Biochemist: The target is a FANCL C-terminal domain-containing protein from rosids, possibly just one domain: MPPDVEKNDQQVECGICYAQSLPIDDELRDNSGTGTDYTCDNTSCNKAFHSICLVDWLRSITTTRQSFDVLFGSCPYCSEPVAVKINSVKR

The starting binder is a nanobody: QVQLQESGGGLVQPGGSLRLSCTASESFSYYFPMGWYRQISGKERELVARIFIRYGYLDYSDSVKGRFTITRDNTKNTVYLQMNSLKRGDTAVYYCNAALARGRRPRRIWGQGTQVTVSS

Structure prediction before any mutation:
Amino acid sequence: MPPDVEKNDQQVECGICYAQSLPIDDELRDNSGTGTDYTCDNTSCNKAFHSICLVDWLRSITTTRQSFDVLFGSCPYCSEPVAVKINSVKR
Amino acid sequence: QVQLQESGGGLVQPGGSLRLSCTASESFSYYFPMGWYRQISGKERELVARIFIRYGYLDYSDSVKGRFTITRDNTKNTVYLQMNSLKRGDTAVYYCNAALARGRRPRRIWGQGTQVTVSS
């Protein structure tokens, strides 16, 4: 990989857990060591999250709806719609 | 409202040990990490150690791995930082931190800080 590629997305903190990367842990499976992978579509918000963190947060609110493998709800910061795929890997 | 109460700081010689405690005023039912940051004079606050309460995973900065250990006691809503083999470079104000997000807008909560001084 060229050394001049910037890693801006990997330096962004998750708006829920406040970590850039999740810990290295076999129990996290595909999420082990990963950076944020979801960004709110509202350009005035642009909060970034780990999908696993956003799923956990969405499951803690009563207005969240699920269709197949996707959770639908509201951004924790701006309330605009979000839709996040549920990781089928057990936690 | 959630409050964090820290204790355990102080003056210690190089090579010594200290144990910090941080007690949350509410249950560890939150899904997000709790741990310790420190601010070395003239530097930005930096992560030391944290535990992801929901998952039980531990995250340490490279500078403290092998020397510091974070643990929790859910029955006392308390997180501990055992600091061994302390060095002069560990001198800092240590802050307990929790990320709160369950059912509400996520936010960070900080303790008031406790001074750790490593000096002979």

Where do they meet?

Structural biologist: Numbering each chain sequentially, the site includes the target's loop residues E13, G15 to A19, L22, P23, D25, T62, P76 and Y77, and its helical E27, L28, I52, D56, W57, S60 and I61. All structures and binding effects here are computed, not measured.

Biochemist: Is Y55N+G103R+R105K+R107D worth synthesizing for tighter binding?

Structural biologist: No, it is predicted to bind worse. The original residues meet target I52, S60, Y77 and Y18, respectively. The variant cannot be placed reliably, leaving the cause unclear.

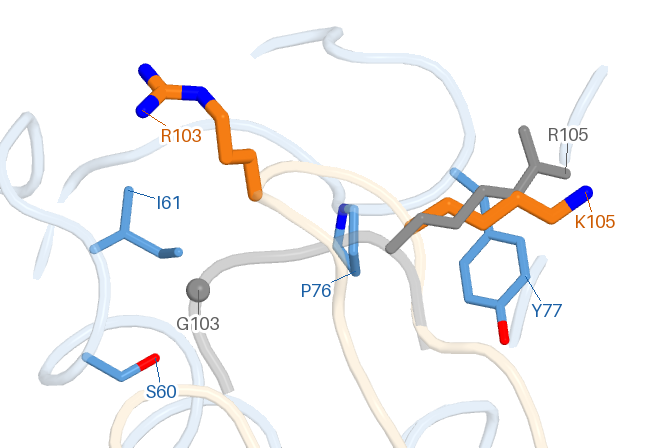
R105K and G103R near target S60 and Y77, with old side chains gray, new ones orange and target residues blue. Each close-up shows one of several predicted models, with close polar atoms joined by dashes; the text follows the consensus of the predictions, so the two can differ.

Biochemist: Does P33N+Y55R bind more or less avidly?

Structural biologist: More avidly, by prediction, so it becomes the template, our running best. In CDR1, N33 turns proline's contact with target C17 into a hydrogen bond to its backbone. In CDR2, R55 keeps target I52 and adds a salt bridge to D56, despite the target's nearby R59. Either mutation could be responsible.

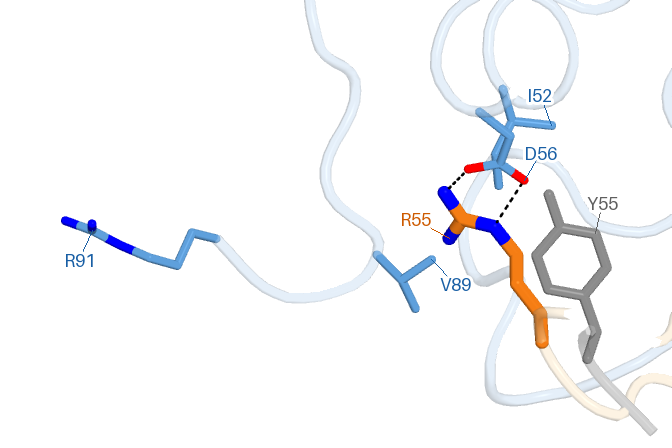
Y55R near target I52 and D56.

Biochemist: What affinity change is expected for N33D+D59P?

Structural biologist: A large predicted decrease, with no dependable pose. Aspartate's side chain cannot donate a hydrogen bond to target C17, and proline may distort CDR2 beside target P23.

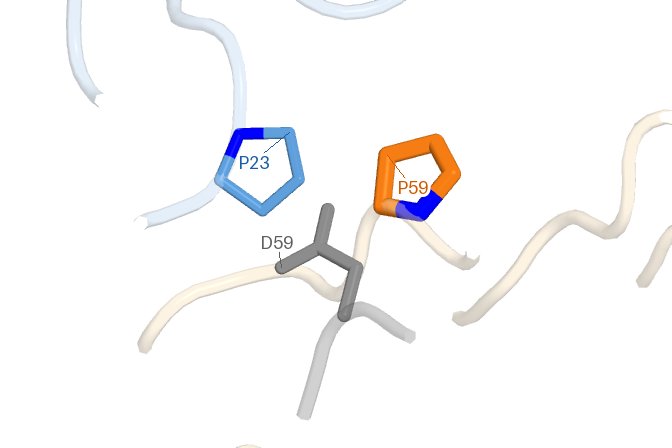
D59P near target P23.

Biochemist: Is F32Y+R55H+R107D+R108E worth making?

Structural biologist: No, predicted binding is far worse. Its placement is uncertain, but it removes the arginines pairing with target D56 and E13, and the new acids may repel E13.

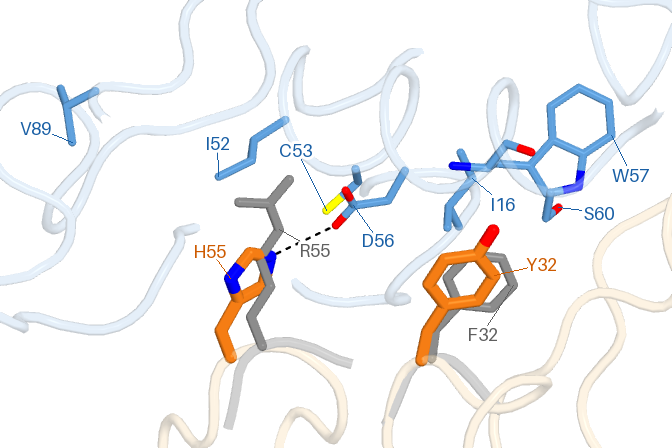
F32Y and R55H near target I16, D56 and W57.

Biochemist: Does P106L+R108L bind more or less tightly?

Structural biologist: Less tightly, as modelled. In CDR3, L106 keeps target I16, loses Y77, and gains W57 and a backbone hydrogen bond to P76. L108 still touches target Y18 but loses arginine's bonds to E13 and the Y18 backbone, a plausible cost.

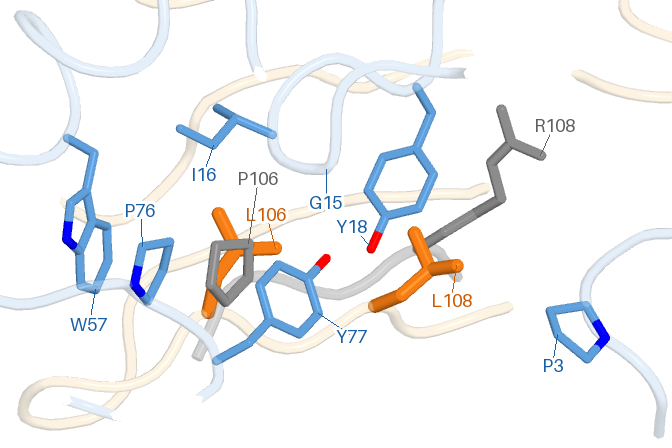
P106L and R108L near target I16, Y18 and P76.

Biochemist: What should F52Y+R108Y do to affinity?

Structural biologist: A decrease is predicted. Y52 preserves the contacts with target C17 and P23. Y108 lies against target Y18 without arginine's salt bridge or hydrogen bond, suggesting that packing alone is insufficient there.

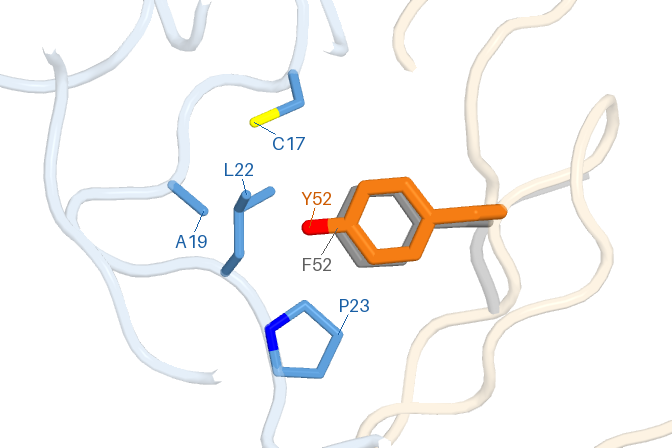
F52Y near target C17 and P23.

Biochemist: Does D59L+R108I merit synthesis?

Structural biologist: No, expect far weaker binding. Binder D59 touches target P23, and isoleucine cannot replace R108's salt bridge to target E13. Without a credible pose, the new contacts are unknown.

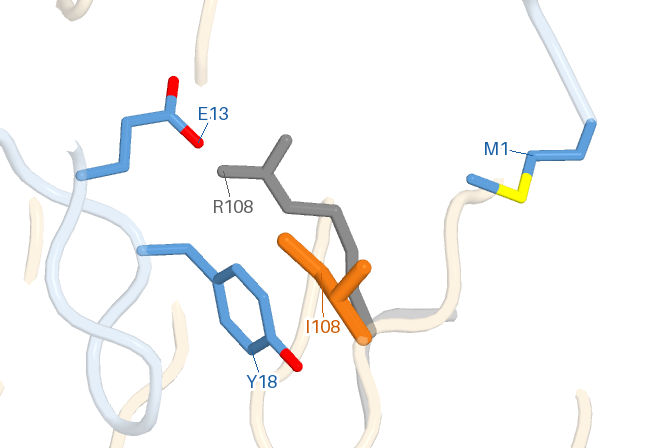
R108I near target E13 and Y18.

Biochemist: Is R50M+R108L more or less avid than the template?

Structural biologist: Less avid, by prediction. M50 loses arginine's contact with target A19, while L108 again keeps target Y18 but forfeits the polar bonds. Both losses may matter.

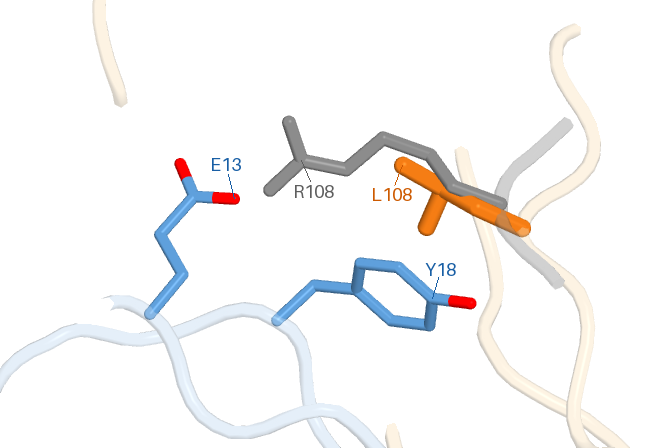
R108L near target E13 and Y18.

Biochemist: What change is expected from R54Y+R55S+P106Y+R107S?

Structural biologist: A large drop in predicted affinity. No reliable pose emerges, but serine cannot form R55's salt bridge to target D56, and tyrosine may crowd proline's place among target I16, P76 and Y77.

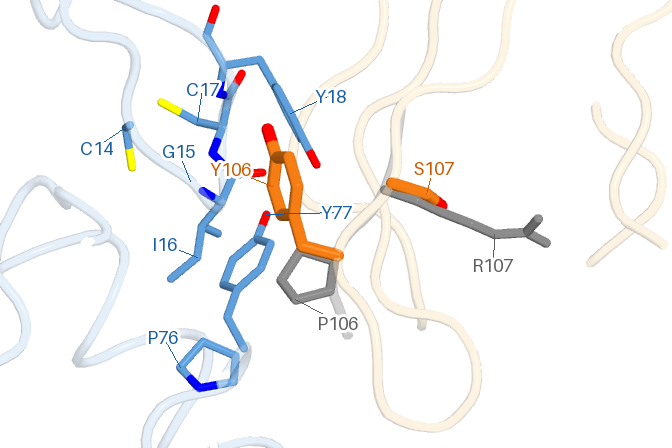
P106Y and R107S, laid onto the earlier design's pose, near target I16, Y18 and Y77.

Biochemist: Is F52W+R107E worth synthesizing?

Structural biologist: Likely yes: predicted binding improves, making this the template. W52 keeps target C17 and P23 and adds A19, perhaps because its larger ring covers more of that loop. Position 107 goes from grazing target Y18 to a backbone hydrogen bond, which needs no particular side chain. Binder F32 gains target C53 and D56, although R55 loses its salt bridge.

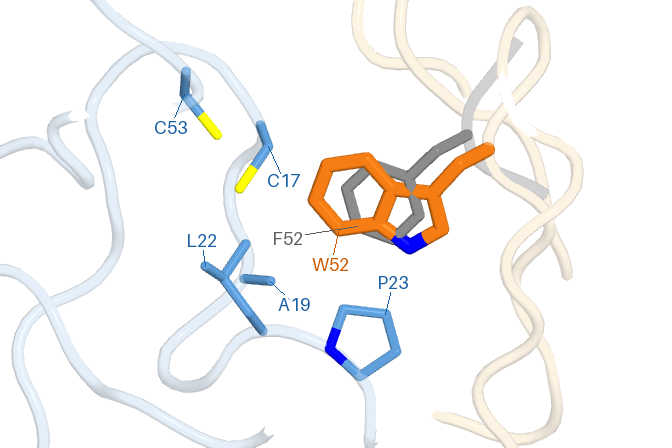
F52W near target C17, A19 and P23.

Biochemist: Does W52F+R55Y bind more or less avidly?

Structural biologist: Less avidly, as computed. Y55 hydrogen-bonds to target D56 where R55 has no lasting contact, but F52 gives up target A19. The smaller ring may cost more than the new bond returns.

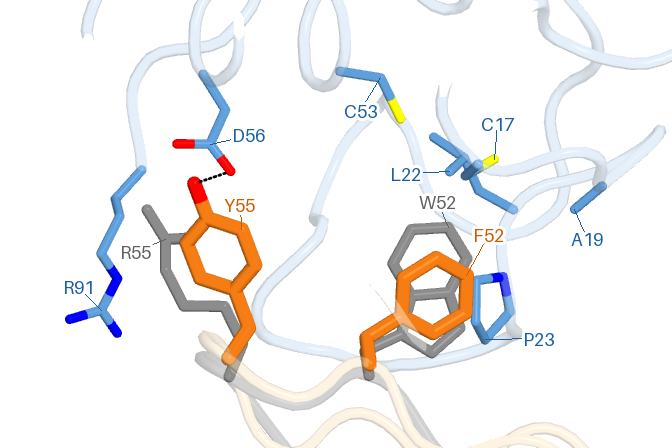
W52F and R55Y near target A19, P23 and D56.

Biochemist: How should affinity change with Y57W+L100A+G103Y+R104N?

Structural biologist: An increase is predicted, and this becomes the template. The binder's W57 retains target P23, D25 and L28, adds I52 and hydrogen-bonds to E27; a broad ring with an NH donor plausibly suits this partly greasy, partly acidic patch. Position 100 stays out of contact, while 103 and 104 lose backbone hydrogen bonds to the target's S60 and W57. Binder Y30 gains target S60 and I61. No single mutation can take the credit.

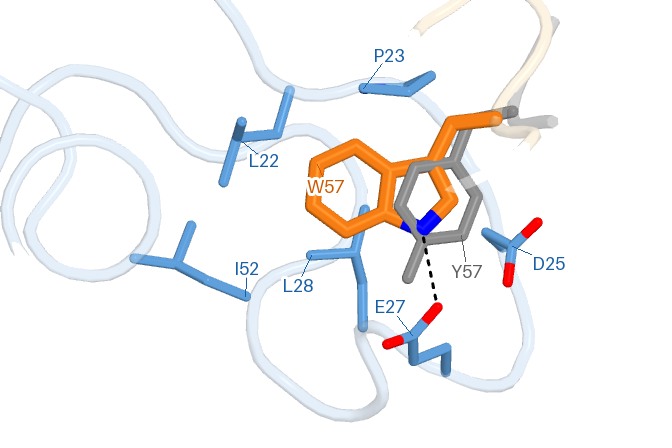
Y57W near target P23, E27, L28 and I52.

Biochemist: Is Y30N+M34I worth making?

Structural biologist: Probably not; predicted binding looks unchanged, so the template stays. N30 loses target S60 and I61, suggesting those contacts are dispensable. Neither residue at 34 engages the target.

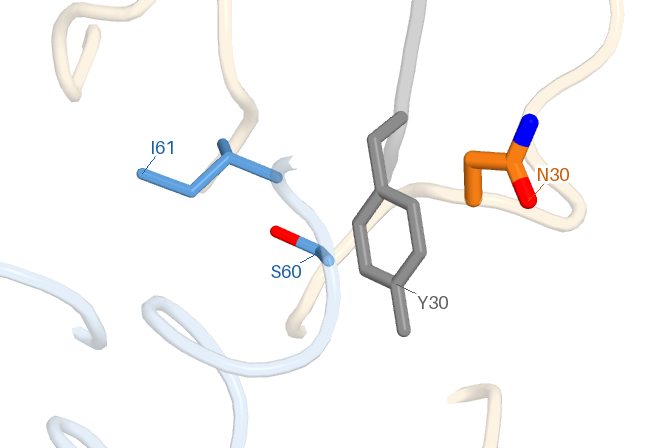
Y30N near target S60 and I61.

Biochemist: Does Y30E+R50G hold on more or less tightly?

Structural biologist: Less tightly, by prediction. E30 loses target S60 and I61, G50 loses A19, and binder N33 no longer hydrogen-bonds to C17. Since Y30 seems dispensable, the new charge or the missing arginine may be responsible.

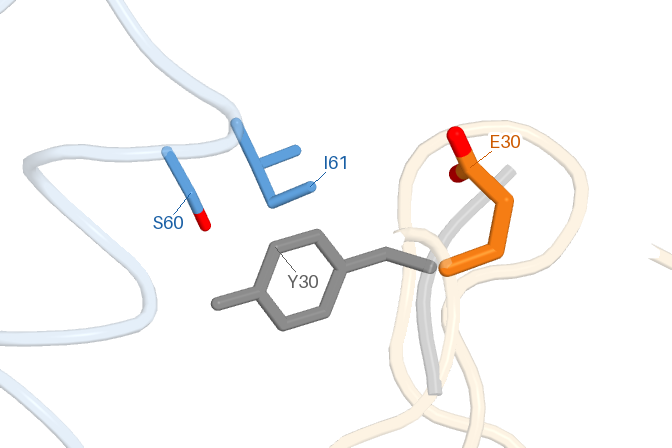
Y30E near target S60 and I61.

Biochemist: What is the expected effect of W57H+R105M?

Structural biologist: A large decrease in predicted affinity. H57 hydrogen-bonds to target D25 but loses E27 and I52, and binder Y30 disengages. Position 105 only brushes the target either way, so the smaller ring is the likelier cause.

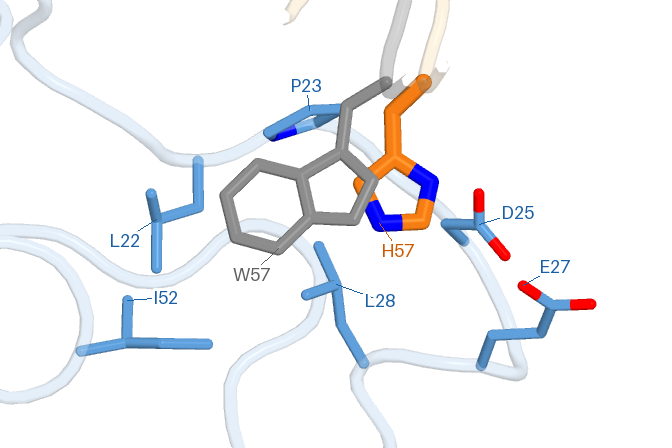
W57H near target D25, E27 and I52.

Biochemist: Would F32L+W57Y be worth synthesizing?

Structural biologist: No, modelled binding is far worse. L32 keeps target I16 but loses the target's W57 and I61. Binder Y57 lacks the contact with target I52 and the hydrogen bond to E27, and binder Y30 disengages too. Both replacements may be too small.

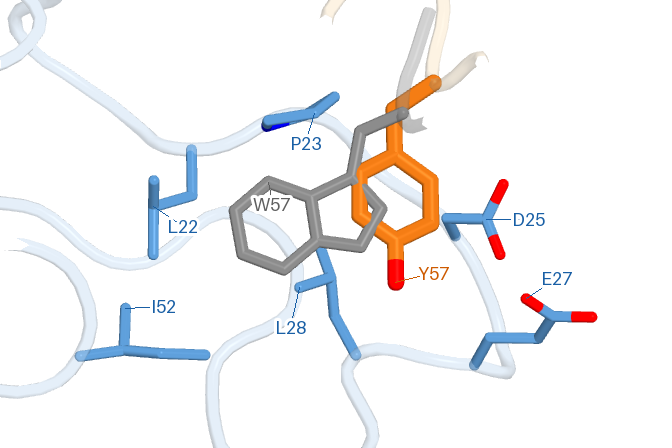
W57Y near target E27, L28 and I52.

Biochemist: Is Y30N+Y31F+M34I+R102V more or less avid?

Structural biologist: About equally avid, by prediction, so the template stands. Losing Y30's contacts with target S60 and I61 again seems tolerable, and the other positions make no persistent contact before or after.

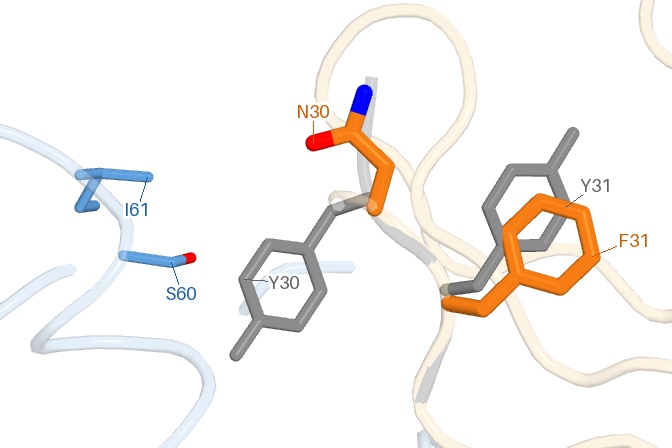
Y30N and Y31F near target S60 and I61.

Biochemist: What affinity change should F32L+P106D bring?

Structural biologist: A large predicted decrease. The pose shifts, L32 retains only target I16, and D106 touches target Y18 instead of the target's W57, P76 and Y77. A carboxylate probably suits that hydrophobic cluster poorly.

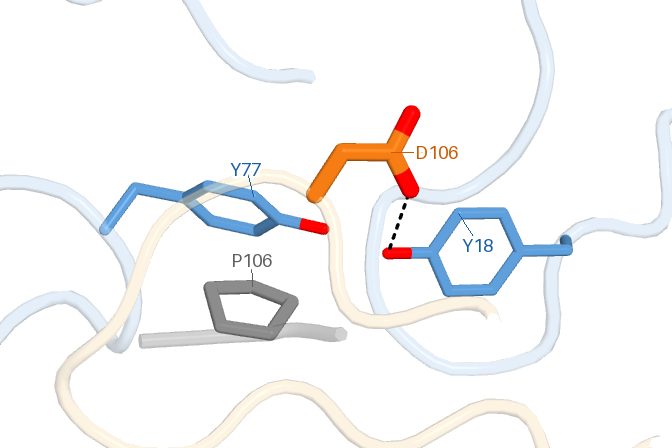
P106D near target Y18 and Y77, with the old binder laid onto the new pose.

Biochemist: Which design is best overall?

Structural biologist: The one carrying P33N+F52W+Y55R+Y57W+L100A+G103Y+R104N+R107E. It is predicted to bind far better than the start, with moderate confidence in its interface: QVQLQESGGGLVQPGGSLRLSCTASESFSYYFNMGWYRQISGKERELVARIWIRRGWLDYSDSVKGRFTITRDNTKNTVYLQMNSLKRGDTAVYYCNAAAARYNRPERIWGQGTQVTVSS

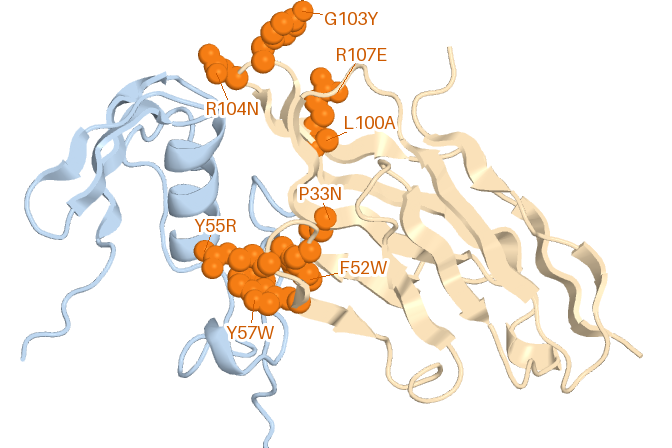
The final complex, target pale blue and binder pale orange, with side chains that differ from the start as orange spheres.

Biochemist: So what does this target want from a binder?

Structural biologist: The predictions favor large aromatics in CDR2: W52 over target C17, A19 and P23, and binder W57 reaching target E27 and I52. Nearby, R50 meets target A19, and R55 pairs with target E27 and D56 in the final model, though its contacts vary between templates.

In CDR1, they favor F32 against target I16, W57 and I61, with N33 hydrogen-bonding to the target's C17 backbone. In CDR3, small A99 and A101 rest against target Y18 and W57 respectively, P106 fits beside target P76 and Y77, and R108 pairs with target E13. Binder positions 30, 31, 34 and 102 look tolerant.

Avoid shrinking the rings at 32, 52 and 57, putting acids at 33 or 106, or replacing R50 or R108. Every trial combines mutations, so these preferences remain inferences.